An arginine on one of the target's helices sits at the centre of this site, with a phenylalanine one turn away and acidic side chains farther out. The target is an HTH cro/C1-type domain-containing protein from Methanosarcinales, and the binder is a nanobody. All structures and binding effects here come from modelling and are not experimental results.

Target sequence: MKPTCEIMVQKVLPAIRAELARSMMTDHGCTQQQVADILGLSRAAVSQYVSAKRGAEVGFSEDTIEEIKRFATQLVNNSSDKVLTEGMCNVCKFVQRSGWLYKNVPGAEYCILCKSDEED

Starting nanobody: QVQLVESGGGLVQAGGSLRLSCTASGRTDSILVTAWFRQAPGKEREFLATVKWSSGRTYYMDSVKGRFTISRDKGKNTVYLQMDSLKPEDTAVYYCTALLRGPIMKEYWGQGTQVTVSS

Here is the predicted structure of the unmutated complex.
Amino acid sequence: MKPTCEIMVQKVLPAIRAELARSMMTDHGCTQQQVADILGLSRAAVSQYVSAKRGAEVGFSEDTIEEIKRFATQLVNNSSDKVLTEGMCNVCKFVQRSGWLYKNVPGAEYCILCKSDEED
Amino acid sequence: QVQLVESGGGLVQAGGSLRLSCTASGRTDSILVTAWFRQAPGKEREFLATVKWSSGRTYYMDSVKGRFTISRDKGKNTVYLQMDSLKPEDTAVYYCTALLRGPIMKEYWGQGTQVTVSS
Repeated sequence: MKPTCEIMVQKVLPAIRAELARSMMTDHGCTQQQVADILGLSRAAVSQYVSAKRGAEVGFSEDTIEEIKRFATQLVNNSSDKVLTEGMCNVCKFVQRSGWLYKNVPGAEYCILCKSDEED
Repeated sequence: QVQLVESGGGLVQAGGSLRLSCTASGRTDSILVTAWFRQAPGKEREFLATVKWSSGRTYYMDSVKGRFTISRDKGKNTVYLQMDSLKPEDTAVYYCTALLRGPIMKEYWGQGTQVTVSS
């Protein structure tokens, strides 16, 4: 696995989940249990995300936060595994293309976590 | 879908300038982010700069910051890369990309344009 892909999995994905959980609770009134059900996580994991014990290593740009909020709205309106998987993939692509990766990991290469064939 | 066509590449002496253009056609209303990459012979593709289509907000790699400027003209569906103070190490094929909104965000690439910087 490329070093970039390990960073995306180890740091960026948890940060996306943390921002999702916060948006679902703050912007949509979800309880921690509702967030857990929608994200396929335990309630304990959700508590760690919203209390910043998990996923706090990454600061996202305003553009990325807006994309994550848009994704949270989609999940609240249609909480399926497909929407979750496709949306996580979309945010990962956006994070890398918006320059976040290169600000935070100088010299990193673009990581393709989601191929088009797997997104069908 | 979009089609991306780069132009403006060529041969230039070190210290010189070039301006690359990338014109998008098709579903251009769905474009979220455009970017420039380059690939030198025998190396992996290198991200250079990005511009958010709606806001015009930009980001640059340190290796090109201050020398390269990305911009876009939404009315012409065109993204530009102004390259100043060119060095031989900038020699590469330059690619424009666009990330489009959709149920699955899709990334489109141009065919590339050759830039050669002679010493």

Numbering is sequential along each chain, with no antibody scheme. The central arginine is target R97, and the phenylalanine is target F94. Every mutation is in the binder, and each design is built on and compared with the current lead, initially the starting nanobody.

## Design 1

What happens with V to I at position 33, Y to F at position 59 and E to Q at position 107?

Prediction: Computed binding goes down sharply, and no reliable pose emerges. In the lead, binder V33 touches target F94, Y59 hydrogen-bonds to the target's Y102 backbone, and E107 forms a salt bridge with target R97. Removing a hydroxyl and a charge together may weaken two anchors.

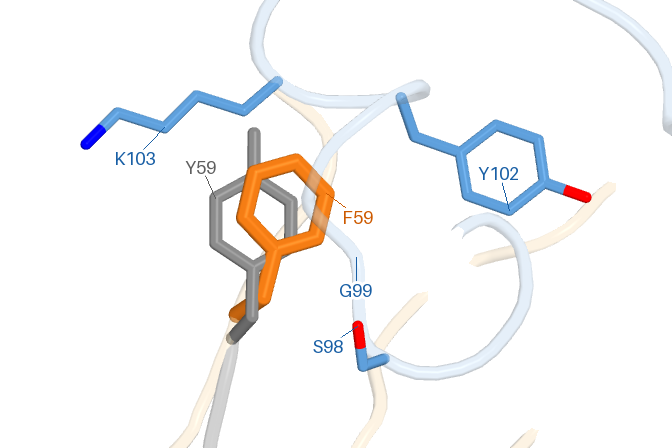
Y to F at position 59 near target G99, Y102 and K103, with the old side chain gray, the new one orange and target residues blue. Here and below, any dashes link polar atoms that lie close in one sampled model; the description keeps to bonds found in a majority of the models.

## Design 2

How does the binder take K to I at position 52, I to P at position 104 and M to L at position 105?

Prediction: The set is predicted to be harmless, with no real gain, so the lead stays. In CDR2, I52 gives up lysine's salt bridge to target D63 but packs against D63 and S98. In CDR3, P104 loses contact with target E86. L105 keeps the hydrogen bonds to target N90 and K93, which use its backbone.

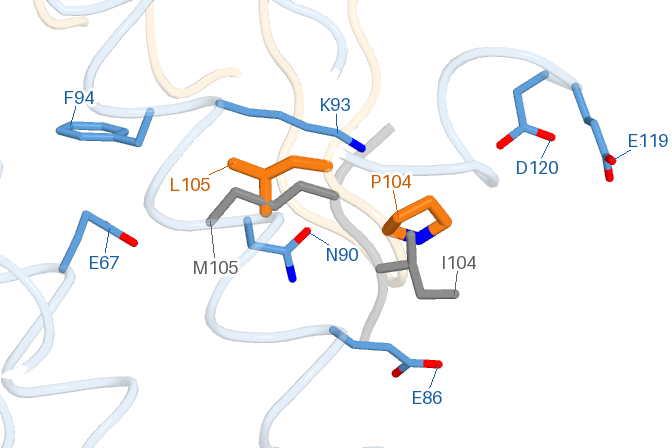
M to L at position 105 and I to P at position 104, near target E86, N90 and K93.

## Design 3

What about just Y to F at position 59 and E to Q at position 107?

Prediction: The pair is predicted to be very harmful, and the binder cannot be placed with confidence. Design 1's loss therefore does not require I33. In this background, the hydroxyl reaching target Y102, the charge facing target R97, or both seem important.

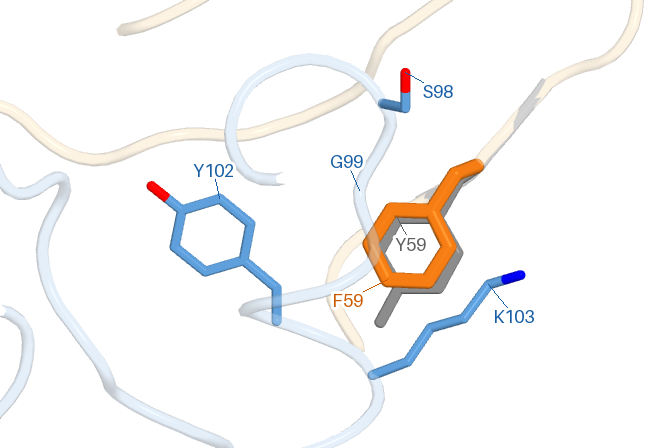
Y to F at position 59, overlaid on the earlier pose near target G99, Y102 and K103.

## Design 4

What follows from T to S at position 50, L to R at position 99 and E to W at position 107?

Prediction: Computed binding falls steeply, leaving no dependable pose. All three original residues meet target R97: T50 bonds to its backbone, L99 packs against it and E107 pairs with its charge. Removing the acid while adding an arginine plausibly makes this spot repulsive.

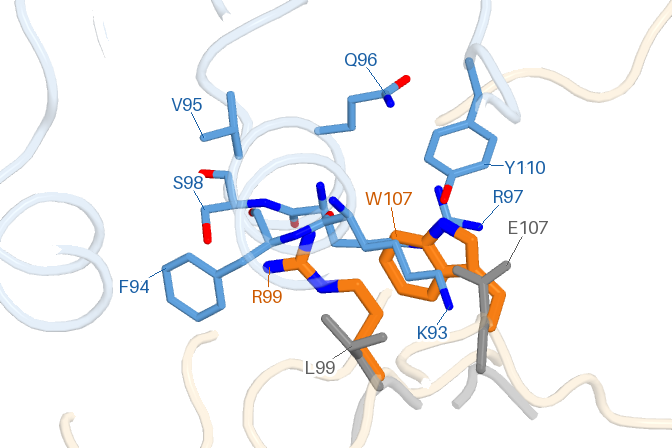
L to R at position 99 and E to W at position 107, overlaid on the earlier pose around target F94 and R97.

## Design 5

Suppose the mutations are R to G at position 101 and E to A at position 107. What then?

Prediction: They are predicted to be strongly harmful, and the pose is uncertain. The lead's R101 pairs with target E67, and its E107 with target R97. Neither replacement can form a salt bridge, so CDR3 presumably loses two holds at once.

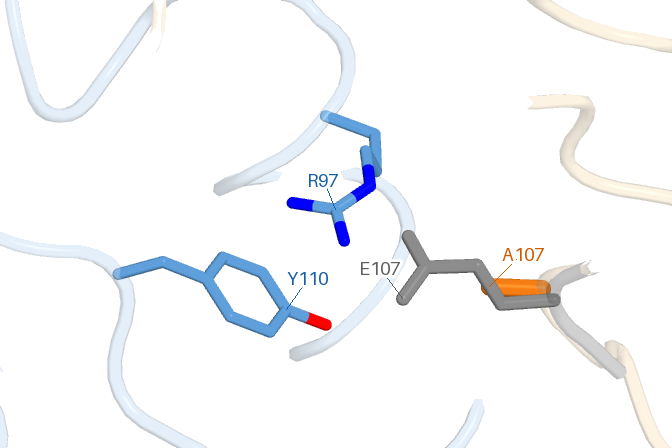
E to A at position 107, overlaid on the earlier pose beside target R97 and Y110.

## Design 6

What is the effect of L to Q at position 99 with R to G at position 101?

Prediction: Computed binding goes down, and the binder shifts. Q99 trades leucine's packing on target R97 for contact with F94 and a hydrogen bond to the N90 backbone. G101 loses the bridge to target E67 and only grazes R70. New framework contacts with target Y110 apparently do not make up for this or for lost bonds to target D63 and Y102.

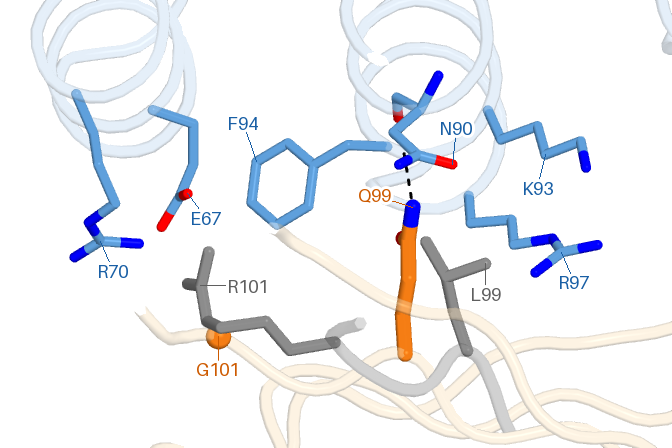
L to Q at position 99 and R to G at position 101, near target E67, R70, N90 and R97.

## Design 7

How do T to K at position 50, R to N at position 101 and P to H at position 103 fare?

Prediction: A large drop in computed binding comes with no trustworthy pose. Lysine may be too long and too positive for threonine's place against the target's R97 backbone. Asparagine cannot replace the bridge to target E67, and losing proline may loosen the backbone that bonds to target N90.

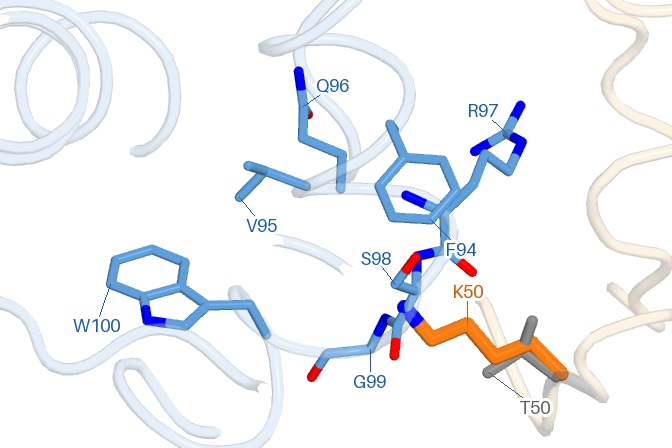
T to K at position 50, overlaid on the earlier pose near target R97, S98 and G99.

## Design 8

What comes of T to M at position 34, R to F at position 101 and M to N at position 105?

Prediction: This combination is predicted to be very harmful, with no clear placement. Binder T34 has no steady target contact, so any effect there is probably indirect. F101 cannot pair with target E67, and N105 offers less nonpolar surface than the methionine lying against target N90.

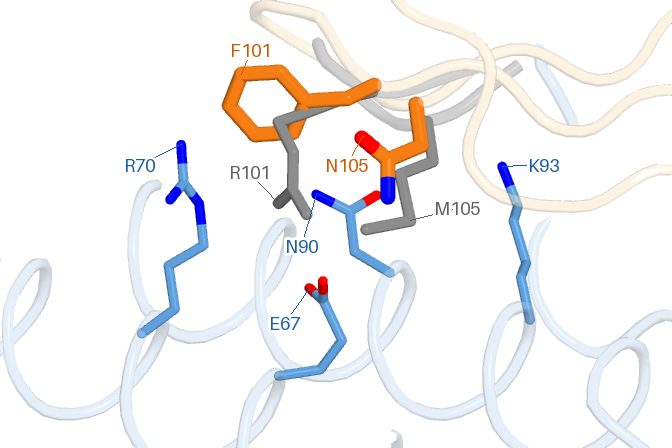
M to N at position 105 and R to F at position 101, overlaid on the earlier pose near target E67, R70 and N90.

## Design 9

Where do Y to N at position 59, R to Y at position 101 and P to I at position 103 leave the binder?

Prediction: Computed binding goes far down, and the model settles on no convincing pose. The ring covering target G99, Y102 and K103 disappears, along with the charge facing target E67 and the proline beside target N90. Their separate costs cannot be told apart.

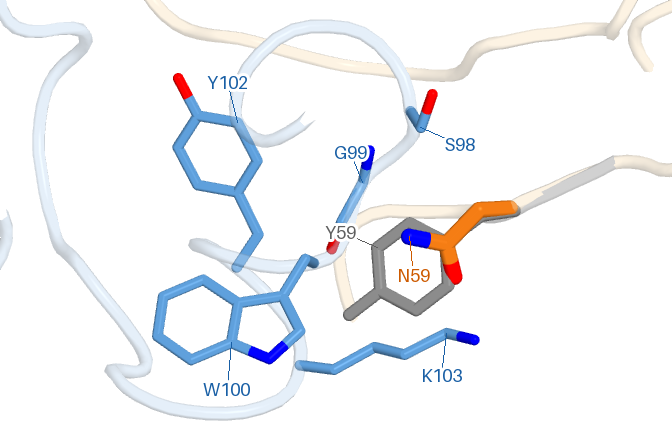
Y to N at position 59, overlaid on the earlier pose near target G99, Y102 and K103.

## Design 10

What happens with Y to D at position 59 and I to M at position 104?

Prediction: Computed binding goes up, and this design becomes the current lead. D59 gives up tyrosine's broad contact but forms a salt bridge with target K103. The longer, flexible M104 keeps contact with target E86 and also reaches C89, while framework F47 now touches target G99. Either mutation could carry the gain.

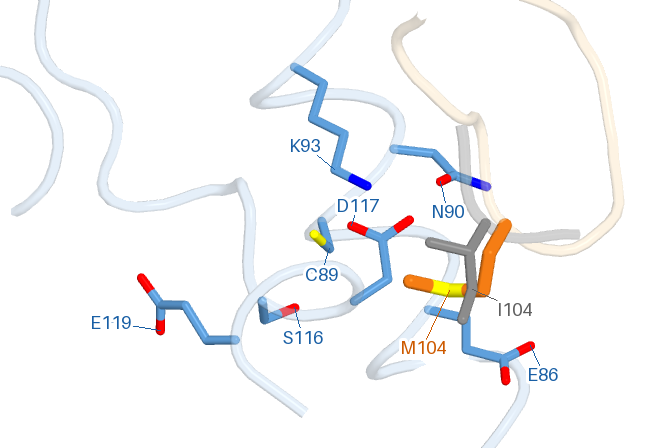
I to M at position 104, near target E86, C89 and N90.

## Design 11

How does the lead respond to V to T at position 33, R to A at position 57 and L to F at position 99?

Prediction: The mutations are predicted to be very harmful. The more polar T33 keeps target F94 but loses R97, and A57 drops arginine's salt bridges to target E62 and D63. F99 adds contact with target K93, yet a larger side chain there does not appear to offset those losses.

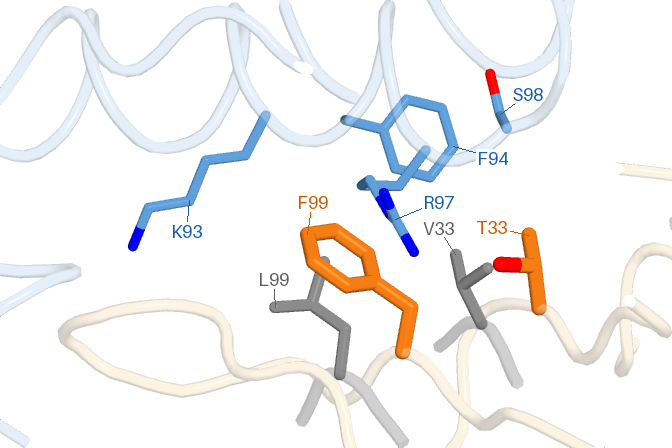
L to F at position 99 and V to T at position 33, near target K93, F94 and R97.

## Design 12

What about V to I at position 33 together with K to I at position 52?

Prediction: The pair is predicted to be helpful and is carried into a new lead. One carbon larger than valine, I33 adds target S98 to its contacts with F94 and R97. I52 loses lysine's hydrogen bond to the target's S98 backbone but still packs on D63 and S98. Closer nonpolar packing in this patch is a plausible explanation.

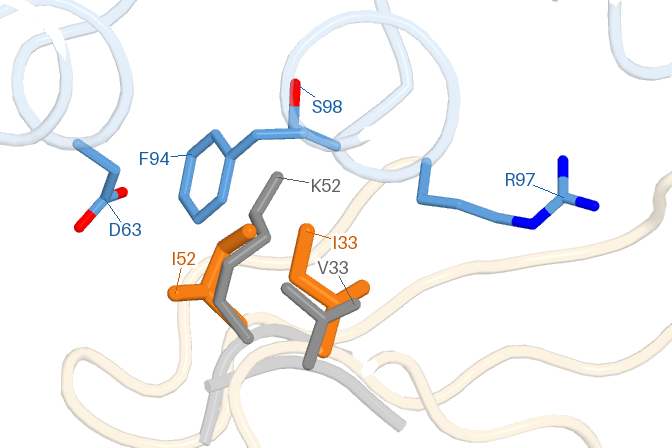
V to I at position 33 and K to I at position 52, near target D63, F94, R97 and S98.

## Design 13

What follows from T to I at position 50 and R to E at position 57?

Prediction: Computed binding drops heavily, with no credible pose. Isoleucine lacks the hydroxyl that lets T50 bond to the target's R97 backbone. Glutamate replaces an arginine paired with target D63, probably turning attraction into repulsion.

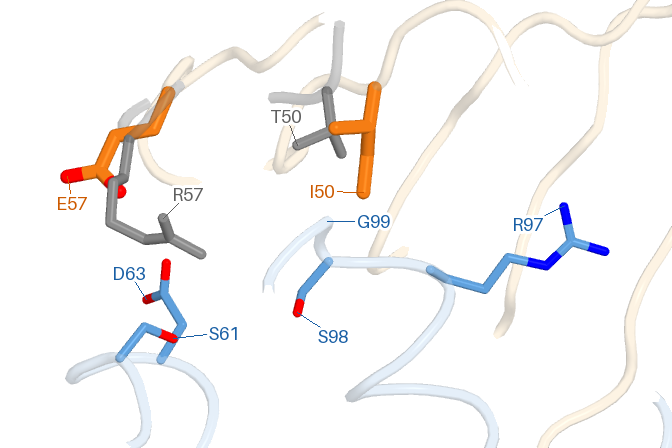
T to I at position 50 and R to E at position 57, near target D63, R97 and S98.

## Design 14

How do R to S at position 57, D to F at position 59 and E to Q at position 107 fare?

Prediction: Computed binding goes up, and all three enter the current lead. Each exchanges a salt bridge for neutral contacts: S57 hydrogen-bonds to target D63, F59 covers target G99, Y102 and K103, and Q107 hydrogen-bonds to target R97.

F59 and Q107 are the same pair that does so badly in design 3. Here they are accompanied by I33, I52, S57 and M104, so their value seems to depend on the background. The contacts do not show which companion matters.

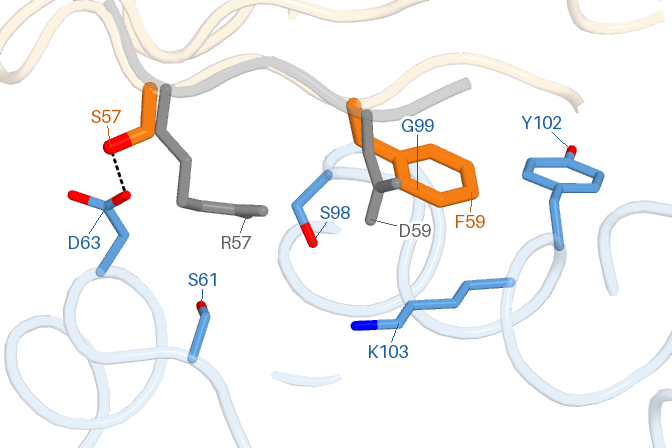
D to F at position 59 and R to S at position 57, near target D63, G99, Y102 and K103.

## Design 15

What is the effect of S to A at position 55 and R to K at position 101?

Prediction: Though chemically modest, these mutations are predicted to be very harmful, and the pose is unresolved. A55 lacks the hydroxyl that bonds to target D63. Lysine keeps the charge but may not match arginine's reach to target E67 or its flat surface against R70.

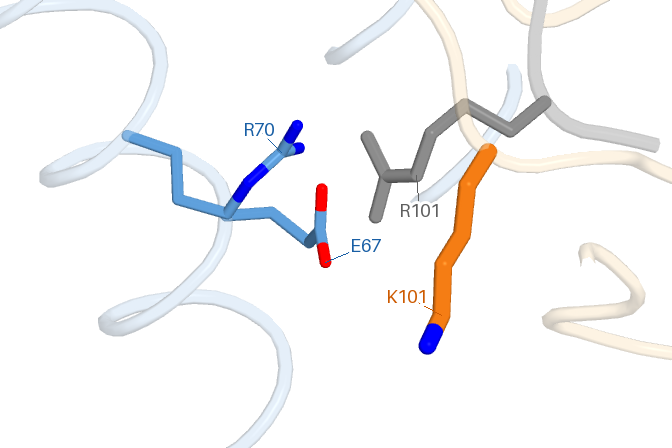
R to K at position 101, beside target E67 and R70.

## Design 16

What comes of T to G at position 50, F to V at position 59 and L to I at position 99?

Prediction: Computed binding goes down a long way, and no pose is well supported. Glycine removes the side chain bonded to the target's R97 backbone, and valine offers less cover for target Y102 and K103. Isoleucine branches earlier than leucine and may fit differently against target F94 and R97.

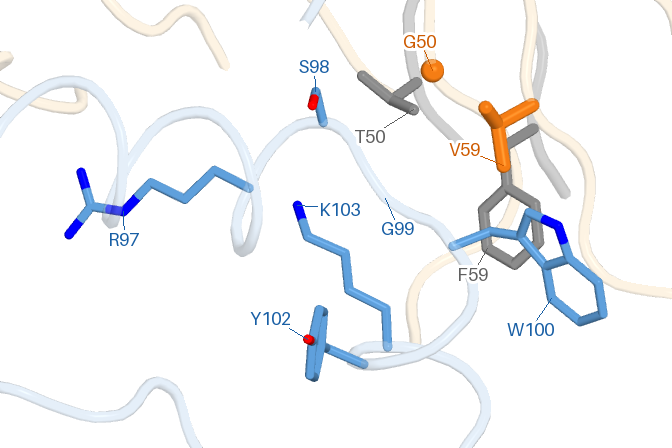
F to V at position 59 and T to G at position 50, near target R97, S98, Y102 and K103.

## Design 17

How does the binder take L to R at position 32 and P to E at position 103?

Prediction: The result is a large predicted loss of binding, with the placement in doubt. Arginine puts a charge where CDR1's leucine rests on target F94. Glutamate frees the backbone from proline's constraint, which may disturb its hydrogen bond to target N90.

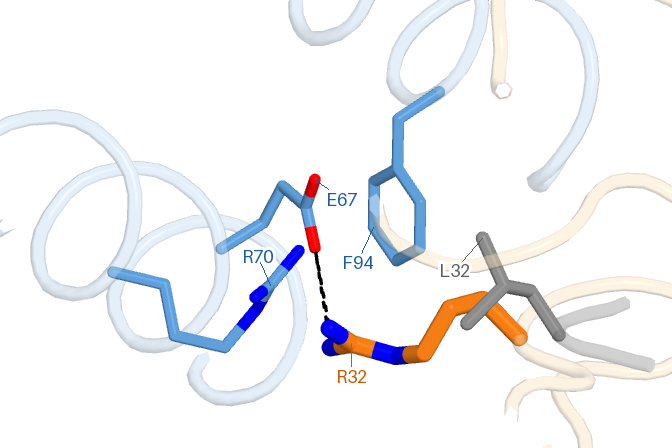
L to R at position 32, near target E67, R70 and F94.

## Design 18

What happens with I to L at position 33 and R to W at position 101?

Prediction: The pair is predicted to be strongly harmful. L33 still touches target F94, R97 and S98, whereas W101 makes no lasting contact, losing both target E67 and R70. Binder L99 and M105 also lose contacts. Position 101 is the likelier cause, though it is not changed alone.

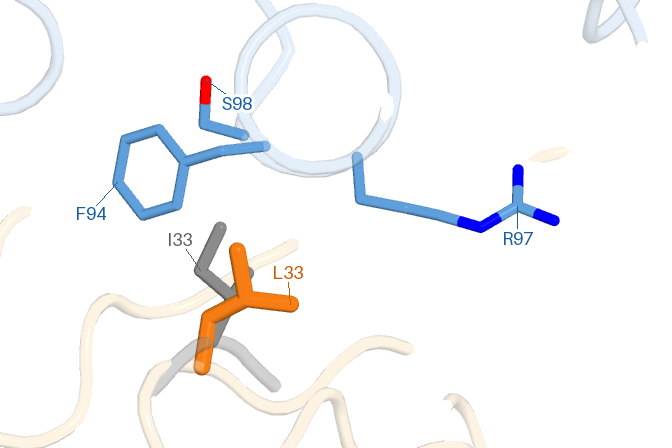
I to L at position 33, near target F94, R97 and S98.

## What the predictions favor

Design 14 is the best overall, with computed binding far above the start. It carries I33, I52, S57, F59, M104 and Q107, and its modelled interface is confident.

Final nanobody: QVQLVESGGGLVQAGGSLRLSCTASGRTDSILITAWFRQAPGKEREFLATVIWSSGSTFYMDSVKGRFTISRDKGKNTVYLQMDSLKPEDTAVYYCTALLRGPMMKQYWGQGTQVTVSS

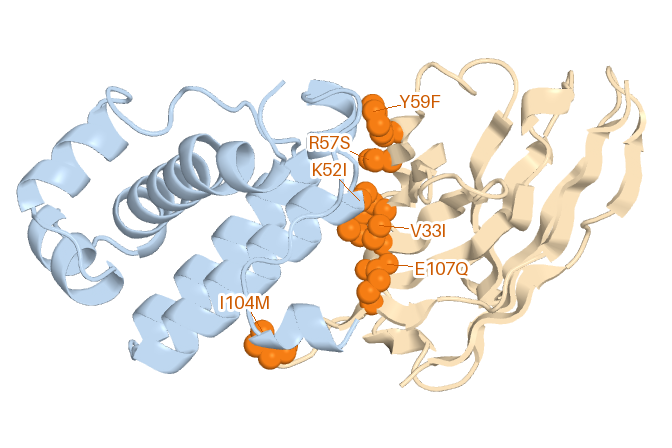
The whole final complex, with the target pale blue, the binder pale orange and side chains that differ from the start as orange spheres.

The predictions favor a nonpolar centre, with binder L32, I33, I52 and L99 covering the patch around target F94, R97 and S98. Target R97 also takes hydrogen bonds from binder T50 and Q107. Around this centre, small hydroxyl side chains at binder positions 55 and 57 suit target D63, and methionine at position 104 reaches target E86 and C89. Binder position 59 can meet target K103 with an acid or, in a suitable background, with an aromatic ring that also covers Y102.

In CDR3, the predictions favor arginine at position 101 facing target E67, despite the like charge of R70 nearby, and an undisturbed backbone at positions 103 and 105 against target N90 and K93. Every design replacing binder T50, L99, R101 or P103 loses computed binding, though always alongside other mutations. Those replacements are best avoided, as are new positive charges against target F94 and R97, an acid facing target D63, and the assumption that a mutation behaves alike in every background.